Binder design against the NAC domain of Arabidopsis NAC domain-containing protein 30

This site posed a mixed chemical problem. An extended N-terminal loop offered proline and phenylalanine rings along with exposed backbone, while a nearby helix set tyrosines among charged side chains. A binder had to cover the greasy patches without leaving polar groups buried and unpaired.

The target sequence: MPPGFRFHPTEEELVGYYLDRKINSMKSALDVIVEIDLYKMEPWDIQARCKLGYEEQNEWYFFSHKDRKYPTGTRTNRATAAGFWKATGRDKAVLSKNSVIGMRKTLVYYKGRAPNGRKSDWIMHEYRLQNSELAPVQEEGWVVCRAFRK

The starting design, a 91-residue minibinder: MKNIEDMTVEERKEEIKRLFEEYQKLLKELGIPIYVYLGENKLVLFKPTEDGNYEIIYEVEDDDEKTLKYLRNVVTVLQHKIEFYEEKGKQ

Computed backbone of the complex, before any changes:
């Protein structure tokens, strides 16, 4: 809210408005949340790319498209040049009016190569559209992400 | 949208004026009890006090690029919130 600008949508808004409009190719979502190829960027590159210009930005939002060939969130780590993102914990539901509208995955960034990477303080929440807590993981499609440091 | 760095001063001033008016409208529509004032390039947010004066609660630096960036960001996000609430209310 005003007075100082801070972009901090709720999970319901992030999934129910921003991701939904991105998947349906609607215009209004494009200017605040940029697209990133997560496999080609380190967390500090994401930070630079997703600056909104307000002071003390500590959360960075972006869209990423998952490729069919290398789906995310499985046993395979999401490697970057300097390290990798590793899924942690169980996926959690995002609710709107007591209905599931999406699922949130949590990932932690490790520097170096698996299995000897050093845990960093970078965390990413990855959100997908989903109308129920189904087990199947979609292999392709848009997700919206929130990256931050603990 | 055109990059702020690529705009002329006059283009920035025109866009600031347009967004300022939109910001006033959105604050009223959302019931946010904050008033805004625009000098040449300085945006000031304030609330009336009980003694008939006002309290300044936020100021954007007197800089057309910073004021334009603030207005673009806040207006866009408030418009998204209204759209989301309208869609949710239809359910």

All structures and binding effects described here were predicted by computer, and none was measured experimentally.

At the start, the binder's second helix ran from target Phe5 and Phe7 to target Tyr17, Tyr18 and Lys97, while two binder strands touched target Pro3. Each variant was compared with the parent sequence, meaning the best design up to that point. Every changed residue belonged to the binder.

The first variant had phenylalanine in place of both Ile32 and Val77, and tyrosine in place of Phe84. Predicted binding was essentially unchanged. Tyr84 kept the old ring's contacts with target Glu12, Glu13, Gly16 and Tyr17 and added a hydrogen bond to Glu12. However, loop position 32 let go of target Met1, and helix position 77 traded target Phe5 for Pro9. Gains and losses may have cancelled, and the parent sequence stayed.

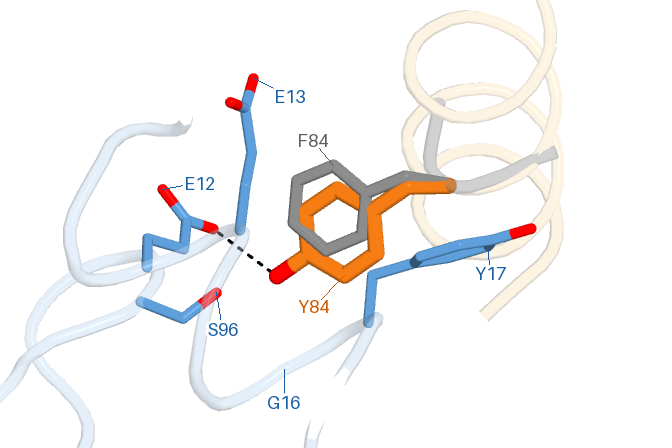
Tyrosine in place of Phe84 near target Glu12, Glu13, Gly16 and Tyr17, with the old side chain gray, the new one orange and target residues blue. Throughout, dashed lines are the polar contacts of just the one model drawn; a bond that most other predictions lack is treated as absent in the text.

Phenylalanine in place of Leu45, glutamate in place of Tyr70 and histidine in place of Glu87 were together predicted to impair binding. No reliable binding mode emerged, so only the old contacts offered clues. Tyr70 had covered target Pro3, Gly4 and Phe5, a poor setting for a carboxylate, and Glu87 had formed a salt bridge with target Arg21.

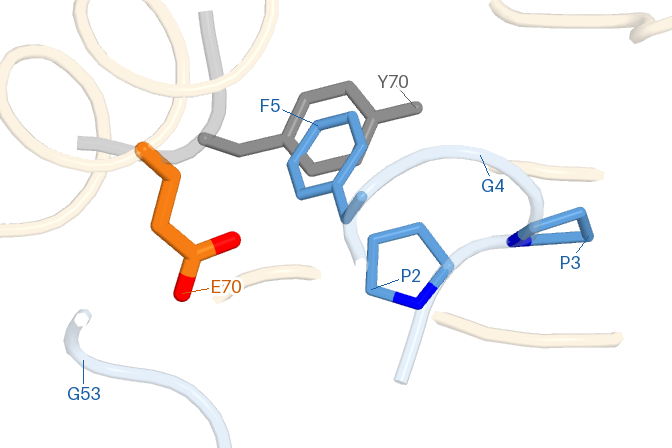
Glutamate in place of Tyr70, with target Pro3, Gly4 and Phe5.

With tyrosine in place of Leu45, glycine in place of Asn73 and tyrosine in place of Gln91, predicted binding was reduced, and the complex was uncertain. Leu45, on the first strand, had rested against target Pro3, and Asn73 against target Phe5. Glycine removed the latter side chain and may also have loosened the helix.

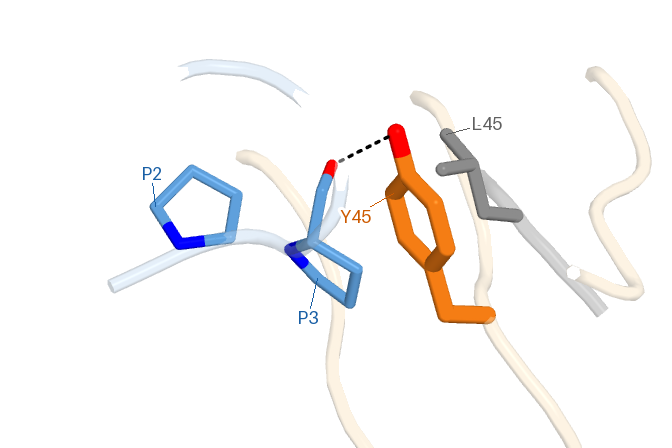
Tyrosine in place of Leu45, beside target Pro2 and Pro3.

Another variant carried isoleucine in place of both Leu45 and Phe84, with proline in place of Tyr85. It was predicted to impair binding and could not be placed with confidence. Isoleucine probably covered less of the target helix than Phe84 had, and proline, lacking a backbone NH, could have disrupted the binder's own helix.

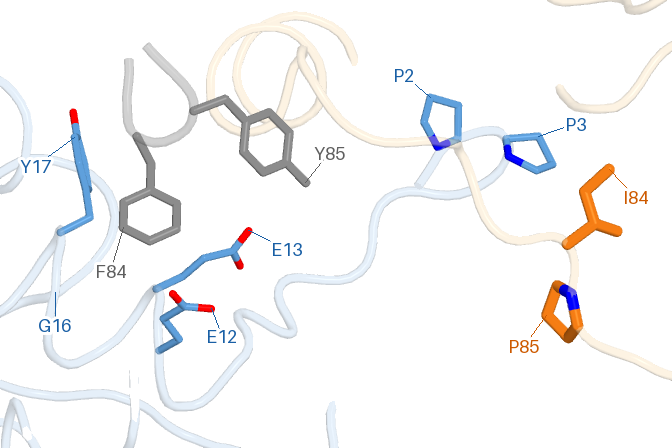
Isoleucine in place of Phe84 and proline in place of Tyr85, laid onto the earlier pose near target Glu12, Glu13, Gly16 and Tyr17.

Phenylalanine in place of Tyr70, isoleucine in place of Thr76 and glutamine in place of His80 reduced predicted binding, leaving no dependable pose. Tyr70 had hydrogen-bonded to the backbone of target Pro3, while His80 had lain against target Tyr17 and Tyr18 and hydrogen-bonded to the latter. With three helix positions altered, no single one could be blamed.

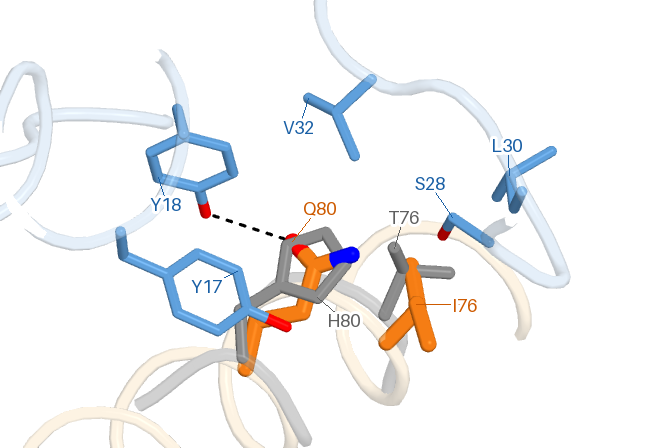
Glutamine in place of His80 and isoleucine in place of Thr76, with target Tyr17, Tyr18 and Val32.

Aspartate in place of Asn41 left predicted binding about the same. Neither side chain at this loop position made a lasting contact with the target, which probably explained the indifference to added charge. The change was not kept.

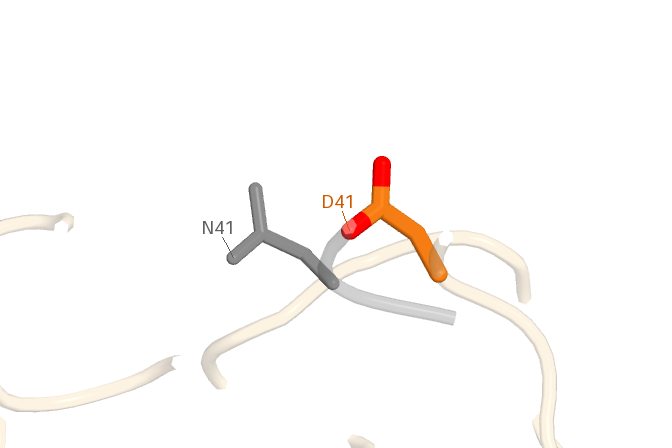
Aspartate in place of Asn41, with no target residue close enough to draw.

Lysine in place of Tyr23, leucine in place of Ile57 and phenylalanine in place of His80 were predicted to impair binding, and the binder's position became unclear. The first two residues had only grazed target Pro2 and Pro3, which made position 80 the likelier cause. Phenylalanine offered a ring but could not hydrogen-bond to target Tyr18, whereas the earlier glutamine had offered polarity without a ring. Histidine may have suited the spot by supplying both.

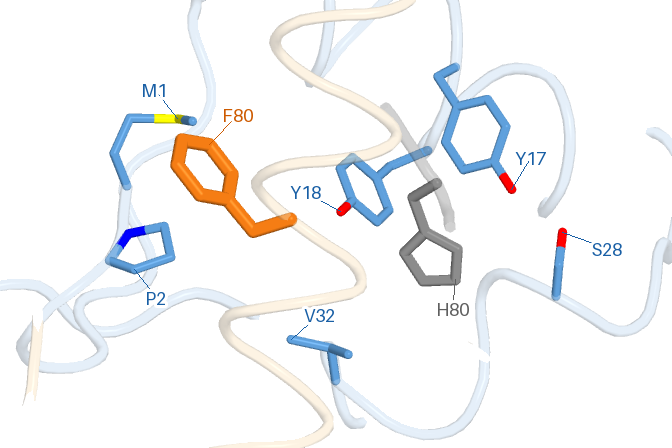
Phenylalanine in place of His80, laid onto the earlier pose near target Tyr17 and Tyr18.

For valine in place of Leu45 with tryptophan in place of both Tyr70 and Glu87, predicted binding was reduced. No trustworthy complex was obtained. Valine shortened the side chain facing target Pro3, tryptophan may have crowded target Phe5, and position 87 gave up the charge that had paired with target Arg21.

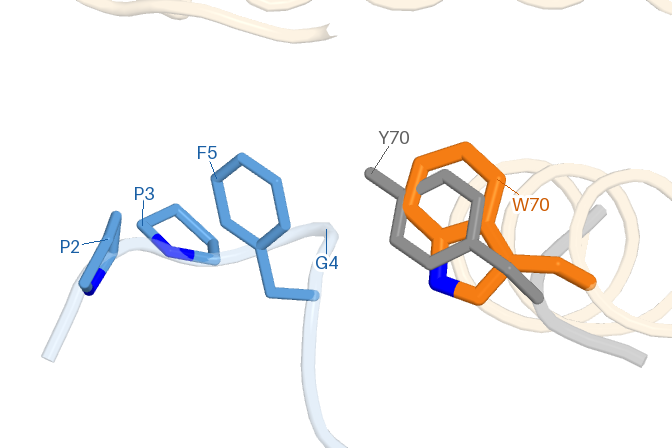
Tryptophan in place of Tyr70, with target Pro3, Gly4 and Phe5.

Leucine in place of Lys88 was predicted to improve binding. At the end of the second helix, it lost the salt bridge to target Glu12 but still nestled against target Lys97 and kept a backbone hydrogen bond to it. An exposed salt bridge is often worth little, and leucine plausibly suited the hydrocarbon stem of Lys97 without bringing a like charge close. This variant became the parent sequence.

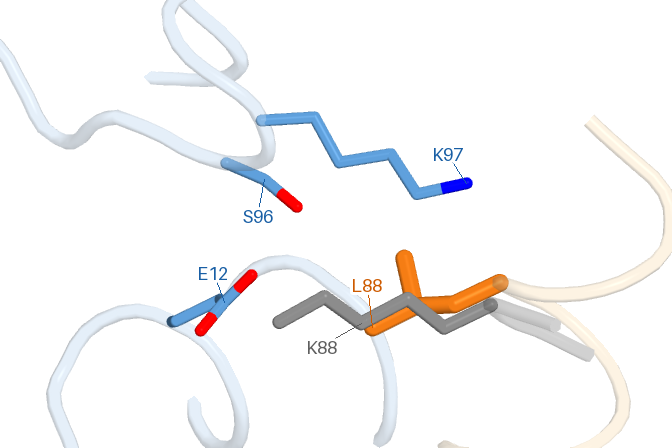
Leucine in place of Lys88, with target Glu12, Ser96 and Lys97.

Next came isoleucine in place of Tyr58, phenylalanine in place of Tyr70 and leucine in place of Asn73. Predicted binding was improved. The binder shifted, and Leu73 reached target Val32 and Leu52 as well as Phe5. Phe70 stayed on target Phe5 while losing the hydrogen bond to target Pro3, and Ile58, on the second strand, moved from target Pro3 toward Phe5. Binder Val74 joined this cluster, while binder Glu87 parted from target Arg21. Better nonpolar burial probably outweighed the lost polar contacts, though no change was tested alone. All three were carried forward.

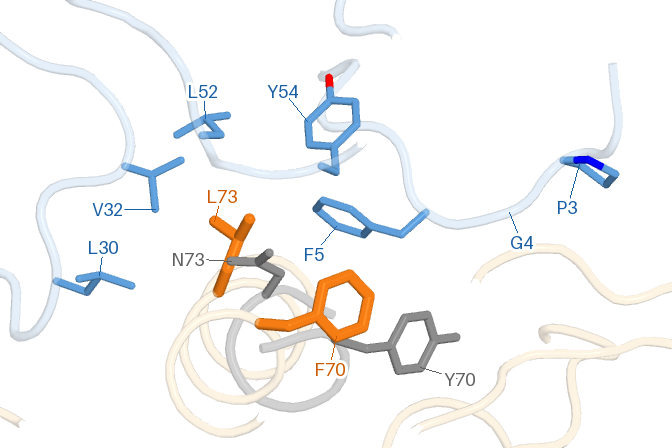
Phenylalanine in place of Tyr70 and leucine in place of Asn73, with target Phe5, Val32, Leu52 and Tyr54.

With serine in place of Glu40, predicted binding was unchanged. This loop position had no persistent target contact before or after, and the parent sequence kept its glutamate.

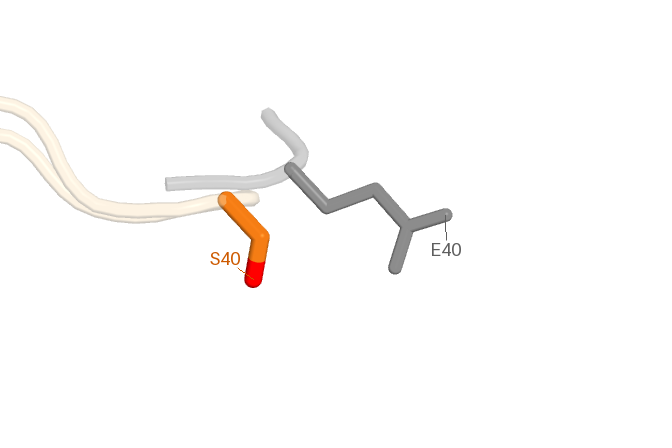
Serine in place of Glu40, with no target residue within drawing range.

Arginine in place of Ile34, leucine in place of Lys81 and threonine in place of Leu88 were predicted to impair binding severely. Leu81 still touched target Glu13 but could not form the salt bridge that lysine had. Thr88 kept the backbone hydrogen bond to target Lys97 but no longer lay against it, and Arg34 found no steady partner. A new salt bridge between binder Lys90 and target Glu12 apparently did not compensate.

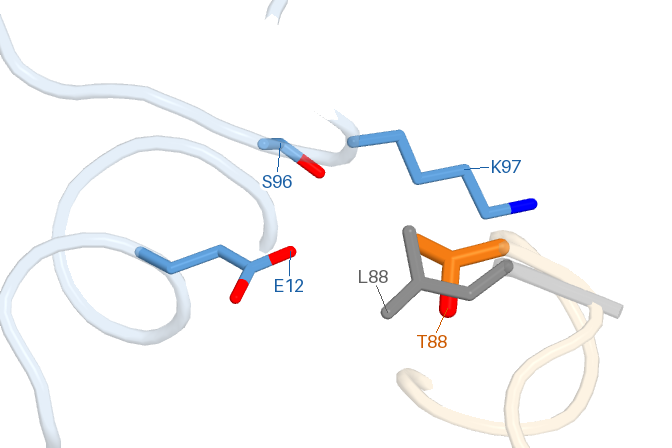
Threonine in place of Leu88, with target Glu12, Ser96 and Lys97.

Proline in place of Glu55, glutamate in place of Arg72 and isoleucine in place of Phe84 sharply reduced predicted binding, and no convincing pose remained. The first two positions had been marginal to the interface, although proline could have distorted the second strand. Both variants with Ile84 had now lost ground, suggesting that a flat ring fitted best over target Gly16, where the absence of a side chain left room.

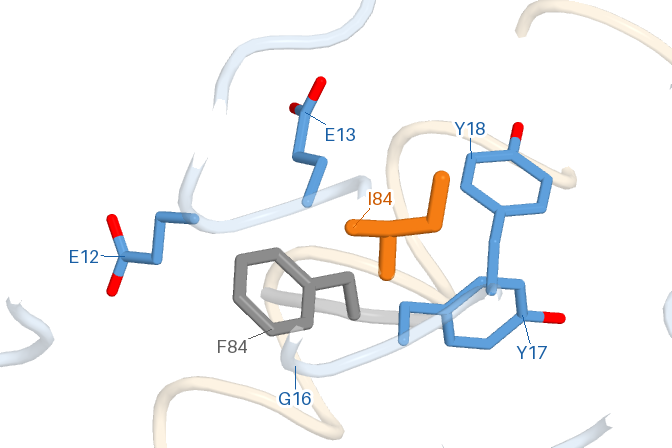
Isoleucine in place of Phe84, with target Glu12, Glu13, Gly16 and Tyr17.

Isoleucine in place of Glu83 was predicted to impair binding greatly, and the complex became unreliable. Glu83 had leaned on target Tyr17 and hydrogen-bonded to it, close to target Arg21. This lone change tied the loss to position 83, probably because isoleucine left those polar groups without a partner.

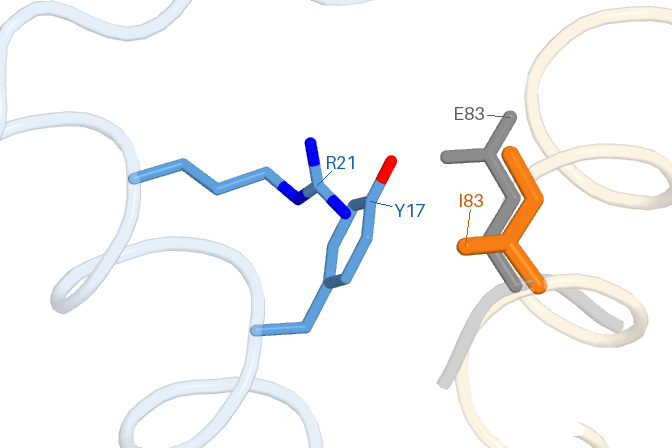
Isoleucine in place of Glu83, beside target Tyr17 and Arg21.

With serine in place of Glu40, arginine in place of Leu45 and lysine in place of Glu86, predicted binding was greatly improved. The binder shifted again. Leu45 had by then lost contact with the target, but Arg45 lay along target Pro2 and Gly4, and Ser40 hydrogen-bonded to target Glu56. Binder Gly39 paired backbone to backbone with target Gly4, and binder Tyr37 met target Arg6 and His8. Lys86 made no stable contact. Since Ser40 alone had made no difference, it evidently needed the other changes to contribute, if it contributed at all. The three together entered the parent sequence.

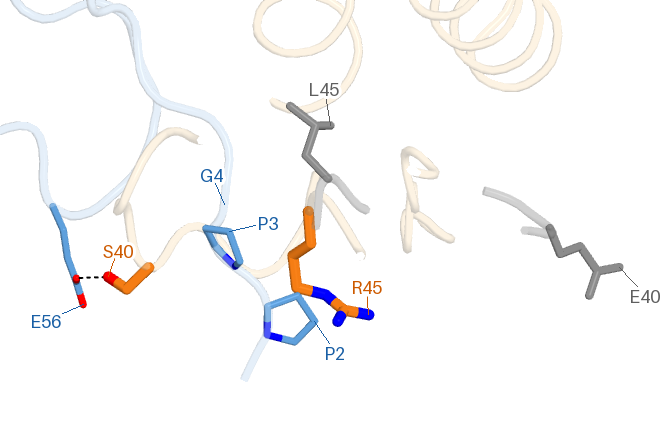
Arginine in place of Leu45 and serine in place of Glu40, with the old binder laid onto the new pose near target Pro2, Pro3, Gly4 and Glu56.

Leucine in place of Arg45, valine in place of Leu73 and methionine in place of Val77 were predicted to impair binding. In an altered pose, Leu45 touched target Phe5, but Val73 lost target Phe5 and Val32, and Met77 left Phe5 for target Gly4 and Arg6. The contacts of binder Tyr37 and Gly39 disappeared, and new ones elsewhere seemingly could not replace them.

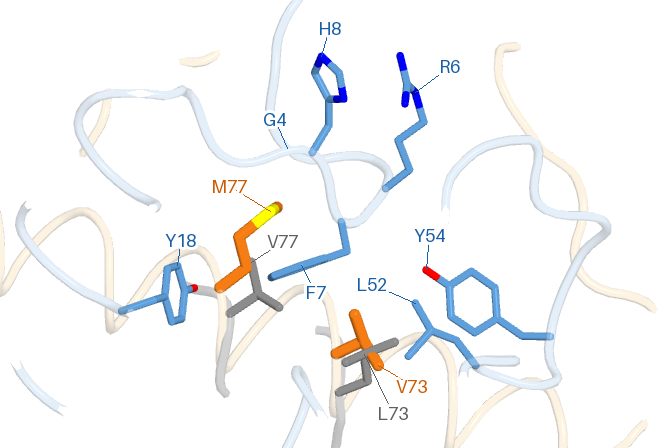
Valine in place of Leu73 and methionine in place of Val77, with target Gly4, Arg6, Phe7, Leu52 and Tyr54.

Tyrosine in place of Leu38, glutamate in place of Arg45 and histidine in place of Glu83 reduced predicted binding drastically. Positions 38 and 45 both released the target's N-terminal loop, and the backbone bond from binder Gly39 went too. His83 preserved the hydrogen bond to target Tyr17 but lost the salt bridge that Glu83 made with target Arg21. Damage in either region could have contributed.

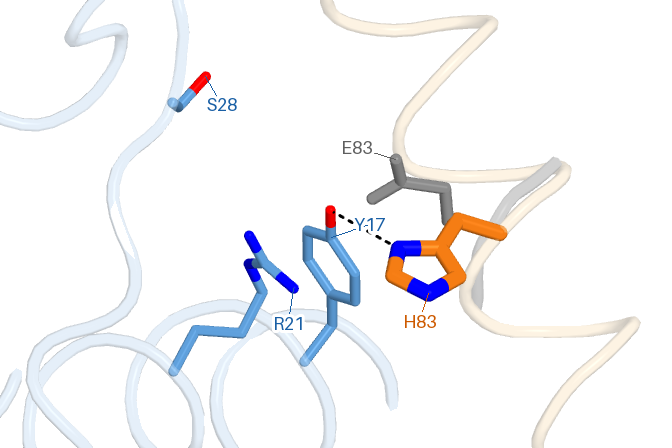
Histidine in place of Glu83, with target Tyr17, Arg21 and Ser28.

For histidine in place of Leu73, isoleucine in place of Val74 and lysine in place of Leu88, predicted binding was much reduced. His73 retained only target Leu52, losing Phe5, Val32 and Tyr54, perhaps because a polar ring fitted this greasy patch poorly. Ile74 still touched target Phe5, and Lys88 regained the salt bridge to target Glu12, but the binder moved and its Tyr37 and Gly39 contacts were lost.

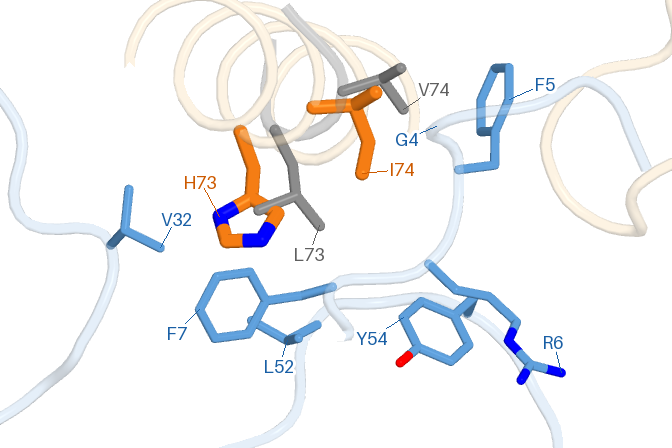
Histidine in place of Leu73 and isoleucine in place of Val74, with target Phe5, Val32, Leu52 and Tyr54.

The best design overall carried Ser40, Arg45, Ile58, Phe70, Leu73, Lys86 and Leu88. It was predicted to bind far better than the starting design, with a confidently modelled interface.

Its sequence: MKNIEDMTVEERKEEIKRLFEEYQKLLKELGIPIYVYLGSNKLVRFKPTEDGNYEIIIEVEDDDEKTLKFLRLVVTVLQHKIEFYKELGKQ

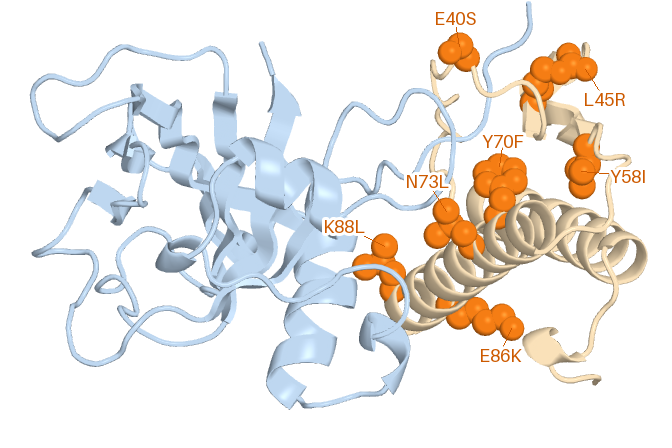
The final complex, with the target pale blue, the binder pale orange and side chains that differ from the start as orange spheres.

The predictions favored a nonpolar cluster around target Phe5, formed by binder Phe70, Leu73, Val74 and Val77, with leucine also reaching target Val32, Leu52 and Tyr54. They also favored backbone pairing of binder Gly39, Val44 and Phe46 with target Gly4, Phe5 and Pro3, an arrangement seen with Arg45 and Ser40 present. Along the target helix, the preferred binder residues were histidine at 80 for target Tyr18, lysine at 81 for target Glu13, glutamate at 83 for target Tyr17 and Arg21, and an aromatic ring at 84 over target Gly16. Leucine at 88 suited target Lys97.

The clearest things to avoid were isoleucine at 83 and a return to lysine at 88, both supported by single changes. Small or polar residues at 73, acids at 45 or 70, loss of the ring at 84 and proline within a helix or strand also looked unfavorable in the predictions, though each was seen only alongside other changes.